Designing a minibinder against a bacterial DUF4242 domain-containing protein

An arginine rises from a strand of the target, a bacterial DUF4242 domain-containing protein, bringing a positive charge to a site rich in aromatic and aliphatic side chains. The binder is a helical protein of 63 residues. All structures and outcomes here are computed predictions, untested by experiment.

Target sequence: MAKVLVMRYDKGKVPPSAVTDEFKKTLGGALGKYLEENPQVKFNGLYVNEEGTGICDWEAPDAQAVKKFIDSAGGSYDEIIAVDKLL

Starting binder: SGEFYDSLRRLGLSERAREVREAARRLERRGVRVTDEILSIAAMLVVALGVDSAEKIERAILN

Co-folded model of the target and the binder:
Amino acid sequence: MAKVLVMRYDKGKVPPSAVTDEFKKTLGGALGKYLEENPQVKFNGLYVNEEGTGICDWEAPDAQAVKKFIDSAGGSYDEIIAVDKLL
Amino acid sequence: SGEFYDSLRRLGLSERAREVREAARRLERRGVRVTDEILSIAAMLVVALGVDSAEKIERAILN
Repeated sequence: MAKVLVMRYDKGKVPPSAVTDEFKKTLGGALGKYLEENPQVKFNGLYVNEEGTGICDWEAPDAQAVKKFIDSAGGSYDEIIAVDKLL
Repeated sequence: SGEFYDSLRRLGLSERAREVREAARRLERRGVRVTDEILSIAAMLVVALGVDSAEKIERAILN
């Protein structure tokens, strides 16, 4: 298993100022249900800044596994990279 | 519900909110009952995975 980051600095931006805690819970629940049939990928979080630049944190066998999953859902991203958690 | 689409608009996702609404209409034409659960999946596809068209939303839900 590797840590995989999905970078969205142009496509699919979501500024954080408009997201309520209730809506975040709804999105997290929906994602969890959607992933039940995709145990090869694990979602760890989506982090966004004020401009909506986003980093989506996954665990998977490699970056290709995450790419294949996101592509199958019709999703978008700018880069997908496998990383080591240094600290 | 209207709060759901308002939430997407507040995120600056007005175009994607329109696509979610259109995806719901497409699903209803296929005989799929569009529940709150389906709408929450559609919102997740747009927000978490960056899906950006009604056709893609519909396809992802029907899979």

The binder's third helix supplies much of the starting interface, meeting target Arg8, Phe23, Leu27, Leu31, Lys33 and Tyr34. Each design is made from, and compared with, the best so far, called the baseline.

Ala48Gly, in the binder's third helix, appears to impair predicted binding severely. Alanine's backbone hydrogen-bonds to target Arg8, while the variant cannot be placed reliably. Glycine could make the same bond, so the likely cost is a less stable helix or the missing methyl group.

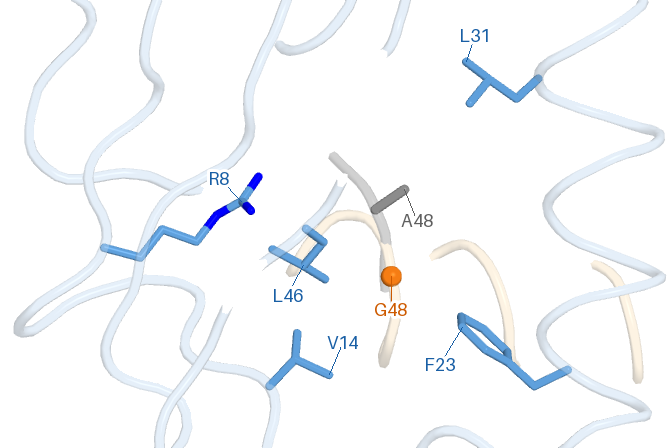
Ala48Gly near target Arg8, Phe23 and Leu31, with the old side chain gray, the new orange and target residues blue. In every panel, a dashed line is a polar contact in that particular model; the text goes by what most predictions agree on, which may be fewer bonds.

In the model, Leu49Gln appears to compromise binding badly. Leucine, at the end of the third helix, rests against target Trp58 and Phe69 and shares a backbone hydrogen bond with target Ser76. The variant has no dependable pose, probably because a polar amide suits those aromatic rings poorly.

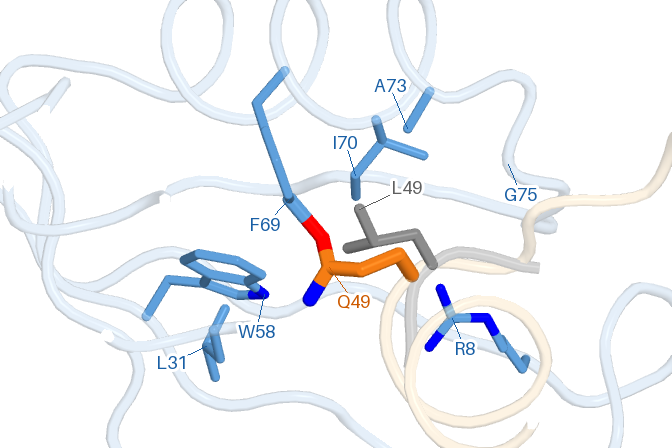
Leu49Gln with target Trp58, Phe69 and Ile70.

The Gly50Ser variant is predicted to gain affinity. This loop position keeps its backbone hydrogen bond to target Ser76, and serine adds a hydrogen bond to target Arg8 and packing against both. These plausibly outweigh the contacts lost between binder Phe4 and target Phe23, and between binder Arg16 and target Gly12. Ser50 joins the baseline.

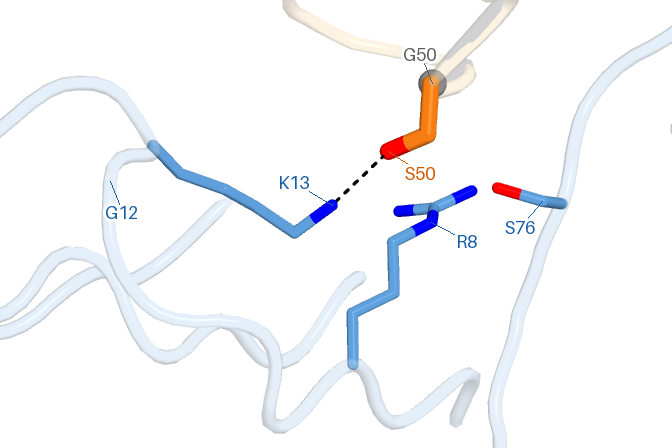
Gly50Ser with target Arg8 and Ser76.

Arg16Ile appears to improve modelled binding. In the baseline this second-helix arginine has no consistent partner, whereas isoleucine lies against target Lys13. Trading a positive charge for a nonpolar surface beside a lysine may be what helps. Ile16 is carried forward.

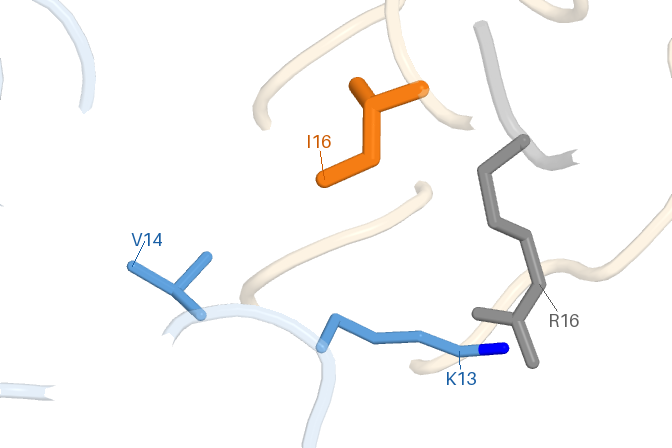
Arg16Ile with target Lys13 and Val14.

By prediction, Glu37Val weakens binding greatly. Glutamate, early in the third helix, forms a salt bridge with target Lys33. Valine cannot pair with that charge and is less comfortable in a helix, which may explain why no reliable complex emerges.

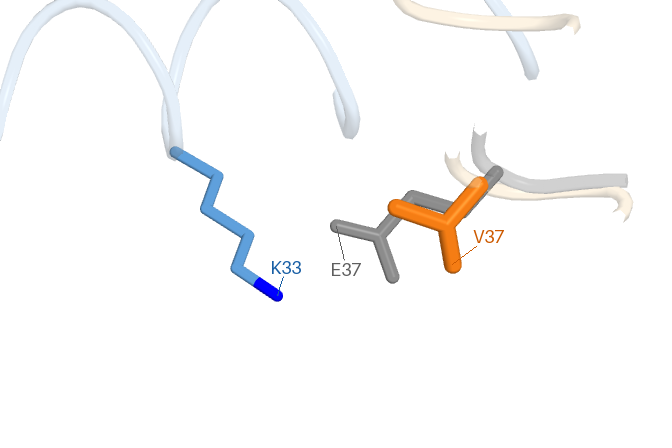
Glu37Val with target Lys33.

The Ala60Pro variant is expected to lose much of its affinity. Alanine, in the fourth helix, touches target Ala73 and hydrogen-bonds through its backbone to target Tyr34. Proline probably distorts this helix, and the binder's placement becomes uncertain.

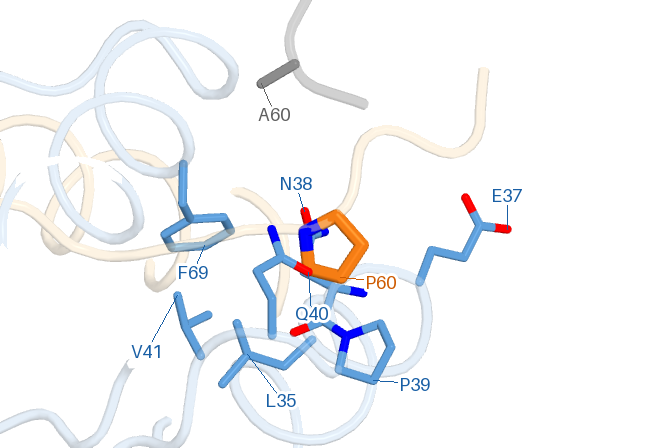
Ala60Pro laid onto the baseline pose, near target Leu35, Asn38 and Phe69.

Ala48Asn appears to impair computed binding heavily. With no trustworthy pose, the fate of the backbone bond to target Arg8 is unknown. Asparagine is polar and, like glycine, a poor helix former, and either property could matter.

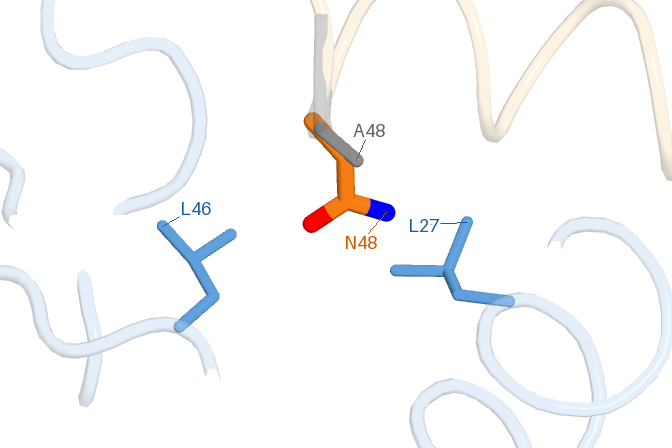
Ala48Asn laid onto the baseline pose, near target Leu27 and Leu46.

In the model, Leu8Ile with Val47Ala appears to compromise binding severely. Binder Leu8, in the first helix, contacts target Phe23, while binder Val47, in the third, contacts target Val14 and Leu27. The variant finds no clear position. Disrupted hydrophobic packing is a reasonable explanation, but the two effects cannot be separated.

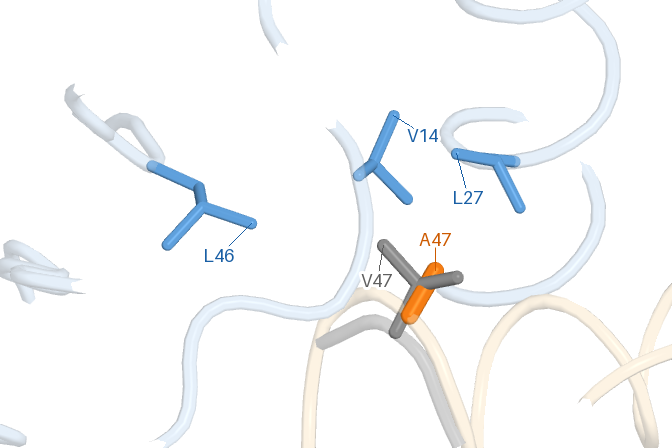
Val47Ala laid onto the baseline pose, near target Val14, Leu27 and Leu46.

The variant combining Ser50Tyr and Val51Gln is predicted to lose a great deal of affinity. In this binder loop, Ser50 bonds to target Arg8 and Ser76, while Val51 only grazes target Ala73 to Gly75. The new arrangement is unresolved. Tyrosine may be too bulky to replace serine, though glutamine could contribute.

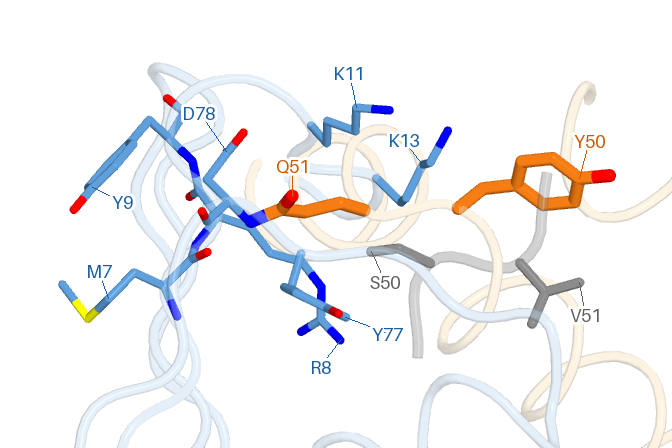
Ser50Tyr and Val51Gln laid onto the baseline pose, near target Arg8, Lys13 and Tyr77.

Glu37Asp appears to have little effect on predicted binding. Aspartate is shorter but preserves both the packing and the salt bridge with target Lys33. Set beside the valine result, this suggests that charge matters more than reach. The baseline keeps glutamate.

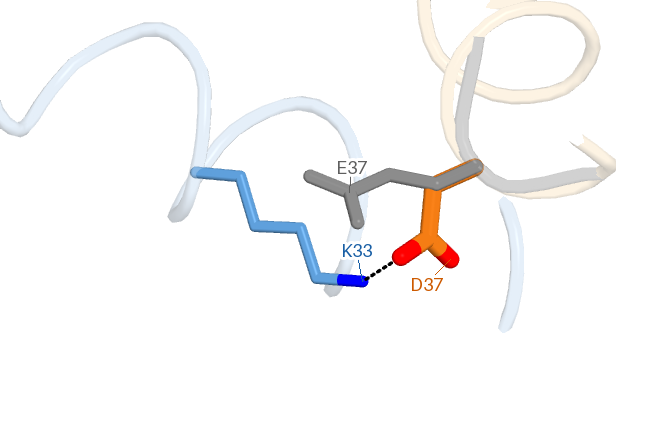
Glu37Asp with target Lys33.

As computed, Leu49Asn appears to weaken binding sharply. Leucine contacts target Phe69 and bonds to the backbone of target Ser76, while asparagine yields no credible pose. Two amides of different lengths have now fared alike, pointing to a need for hydrophobic character.

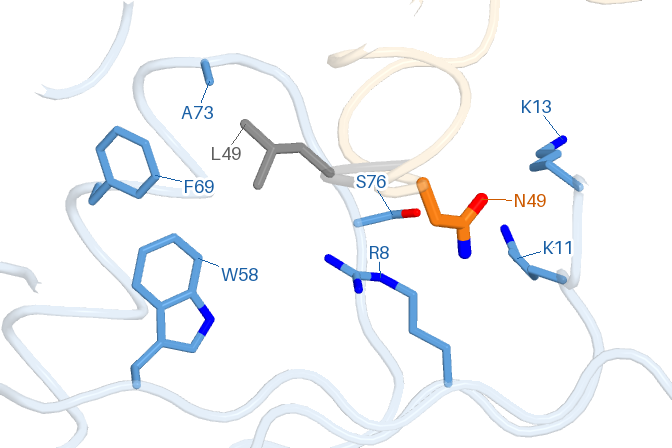
Leu49Asn laid onto the baseline pose, near target Trp58, Phe69 and Ser76.

The variant with Ser50Tyr and Asn63Ser is expected to lose substantial affinity. Serine's bonds to target Arg8 and Ser76 again give way to an uncertain placement. The binder's terminal Asn63 merely brushes target Ser72, so suspicion falls on tyrosine, although it has not been tried alone.

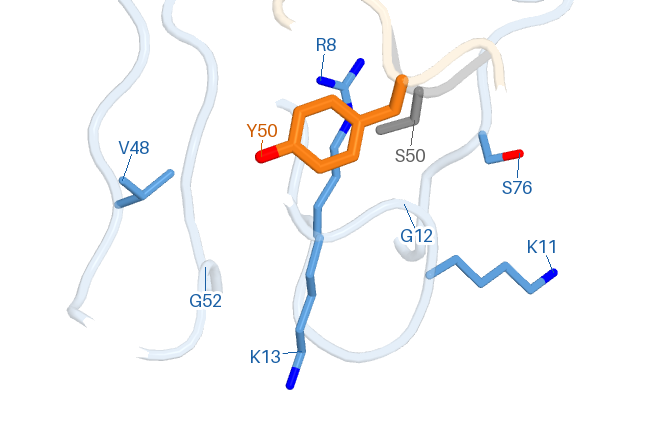
Ser50Tyr with target Arg8, Lys13 and Ser76.

Ala48Trp appears to impair modelled binding greatly. Tryptophan keeps the backbone bond to target Arg8 and reaches target Phe23, Leu27 and Leu31. Elsewhere, binder Phe4 gains target Thr26 and binder Arg10 forms a salt bridge with target Glu22, while binder Leu8, Leu13 and Val46 lose target Phe23, Val14 and Lys13, respectively. The contacts alone do not explain so large a decline, though the big ring may shift the binder out of a better fit.

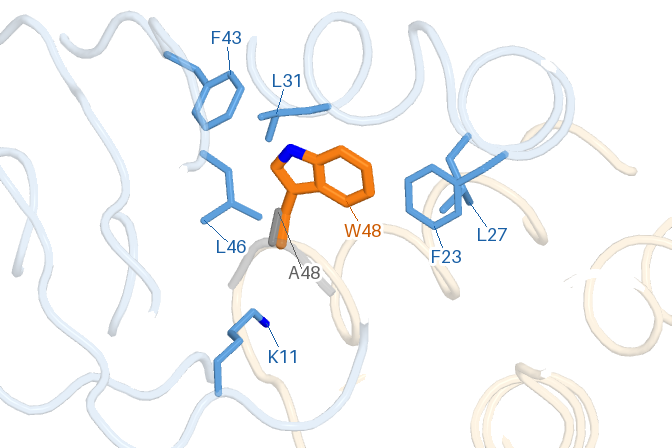
Ala48Trp with target Phe23, Leu27, Leu31 and Phe43.

By prediction, Leu11Ala with Val51Ile compromises binding badly. Binder Leu11, in the first helix, leans on target Phe23, whereas binder Val51 hardly meets the target. The variant has no well-defined pose. Uncovering the phenylalanine is a plausible cause, but neither edit is isolated.

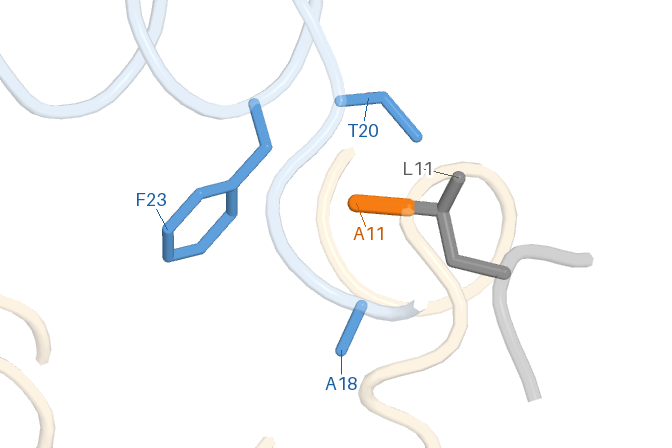
Leu11Ala with target Ala18, Thr20 and Phe23.

The Ser40Asp variant is predicted to suffer a large loss of affinity. This third-helix serine only skims target Thr26 and Ala30, so its contacts say little about why the variant cannot be positioned. There may be no room for a larger, charged group.

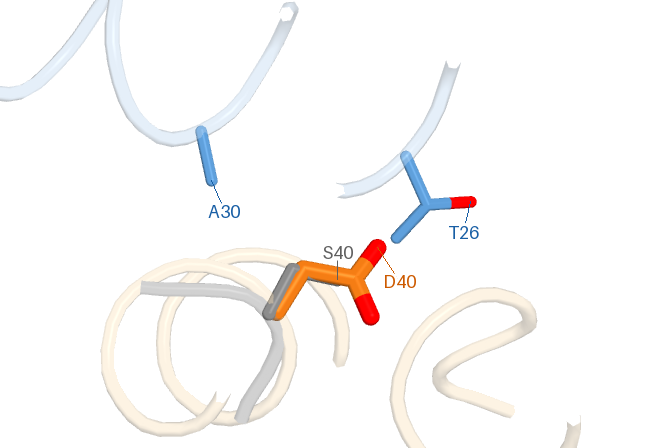
Ser40Asp laid onto the baseline pose, near target Thr26 and Ala30.

Ala43Leu with Ala48Ile appears to improve predicted binding. At binder position 43, alanine scarcely reaches target Leu27, while leucine packs against both it and target Phe23. Binder Ile48 retains the backbone bond to target Arg8 and adds target Leu31 and Phe43. Elsewhere, binder Leu13 gains target Ala18 and binder Leu49 regains target Trp58, while binder Ile41 and Ala60 lose target Tyr34 and binder Val46 loses target Lys13. The two third-helix edits seem to fill hydrophobic space that alanines leave empty. The credit belongs to the pair, and both enter the baseline.

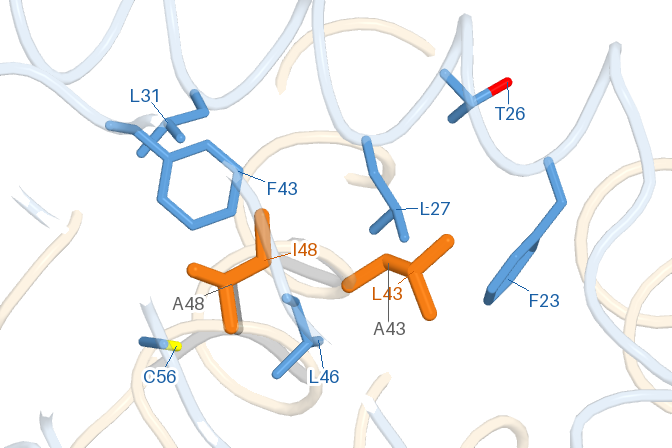
Ala43Leu and Ala48Ile with target Phe23, Leu27, Leu31 and Phe43.

In the model, Lys56Leu appears to be neutral. Either side chain at this fourth-helix position makes only glancing contact with target Ala73 and Gly74. Binder Val51 gains packing with target Gly74, and binder Asp52 a hydrogen bond to target Ser76, without evident benefit. The baseline keeps lysine.

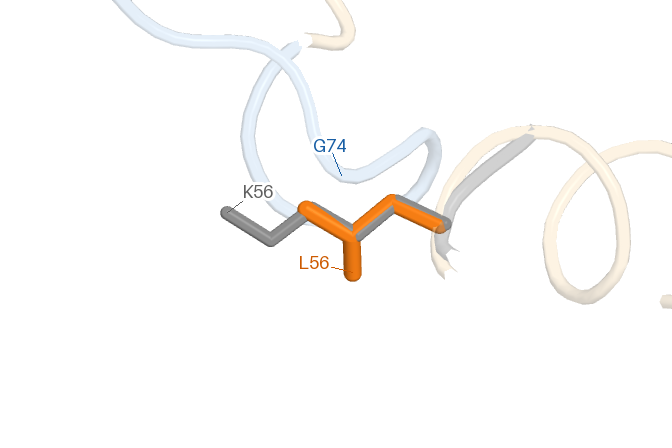
Lys56Leu with target Gly74.

The best design overall carries Arg16Ile, Ala43Leu, Ala48Ile and Gly50Ser. It is predicted to bind far better than the starting binder, with a confidently modelled interface.

Final binder: SGEFYDSLRRLGLSEIAREVREAARRLERRGVRVTDEILSIALMLVVILSVDSAEKIERAILN

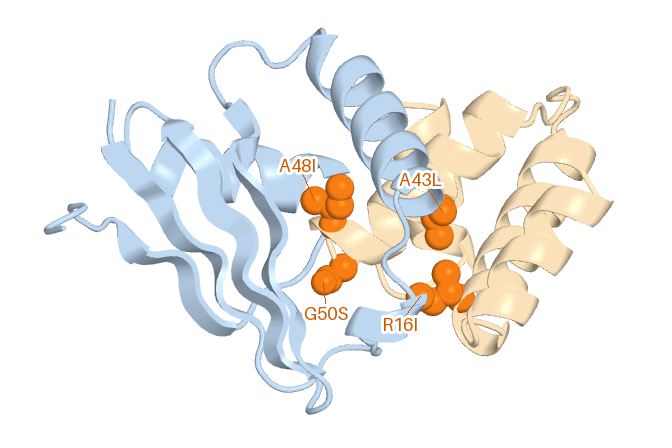
The final complex, with the target pale blue, the binder pale orange and side chains that differ from the start as orange spheres.

Against this target, the predictions favor a hydrophobic face on the binder's third helix. Binder Leu43, Met44, Val47 and Ile48 together cover target Phe23, Leu27, Leu31 and Phe43, binder Leu45 meets target Tyr34, and binder Leu49 meets target Trp58 and Phe69. Binder Leu11 and Leu13 add further cover for target Phe23. Medium-sized nonpolar side chains suit these positions. Around them, the predictions favor an acidic residue at binder position 37 for target Lys33, and a small hydrogen-bonding serine at 50 for target Arg8 and Ser76. Isoleucine is preferred to arginine at binder position 16, although it is not among the final interface contacts.

On the binder, the predictions argue against amides at 49, glycine, asparagine or tryptophan at 48, valine at 37, aspartate at 40 and proline at 60. They also discourage tyrosine at 50 and shrinking Leu11 or Val47, with less certainty because those edits appear only in pairs.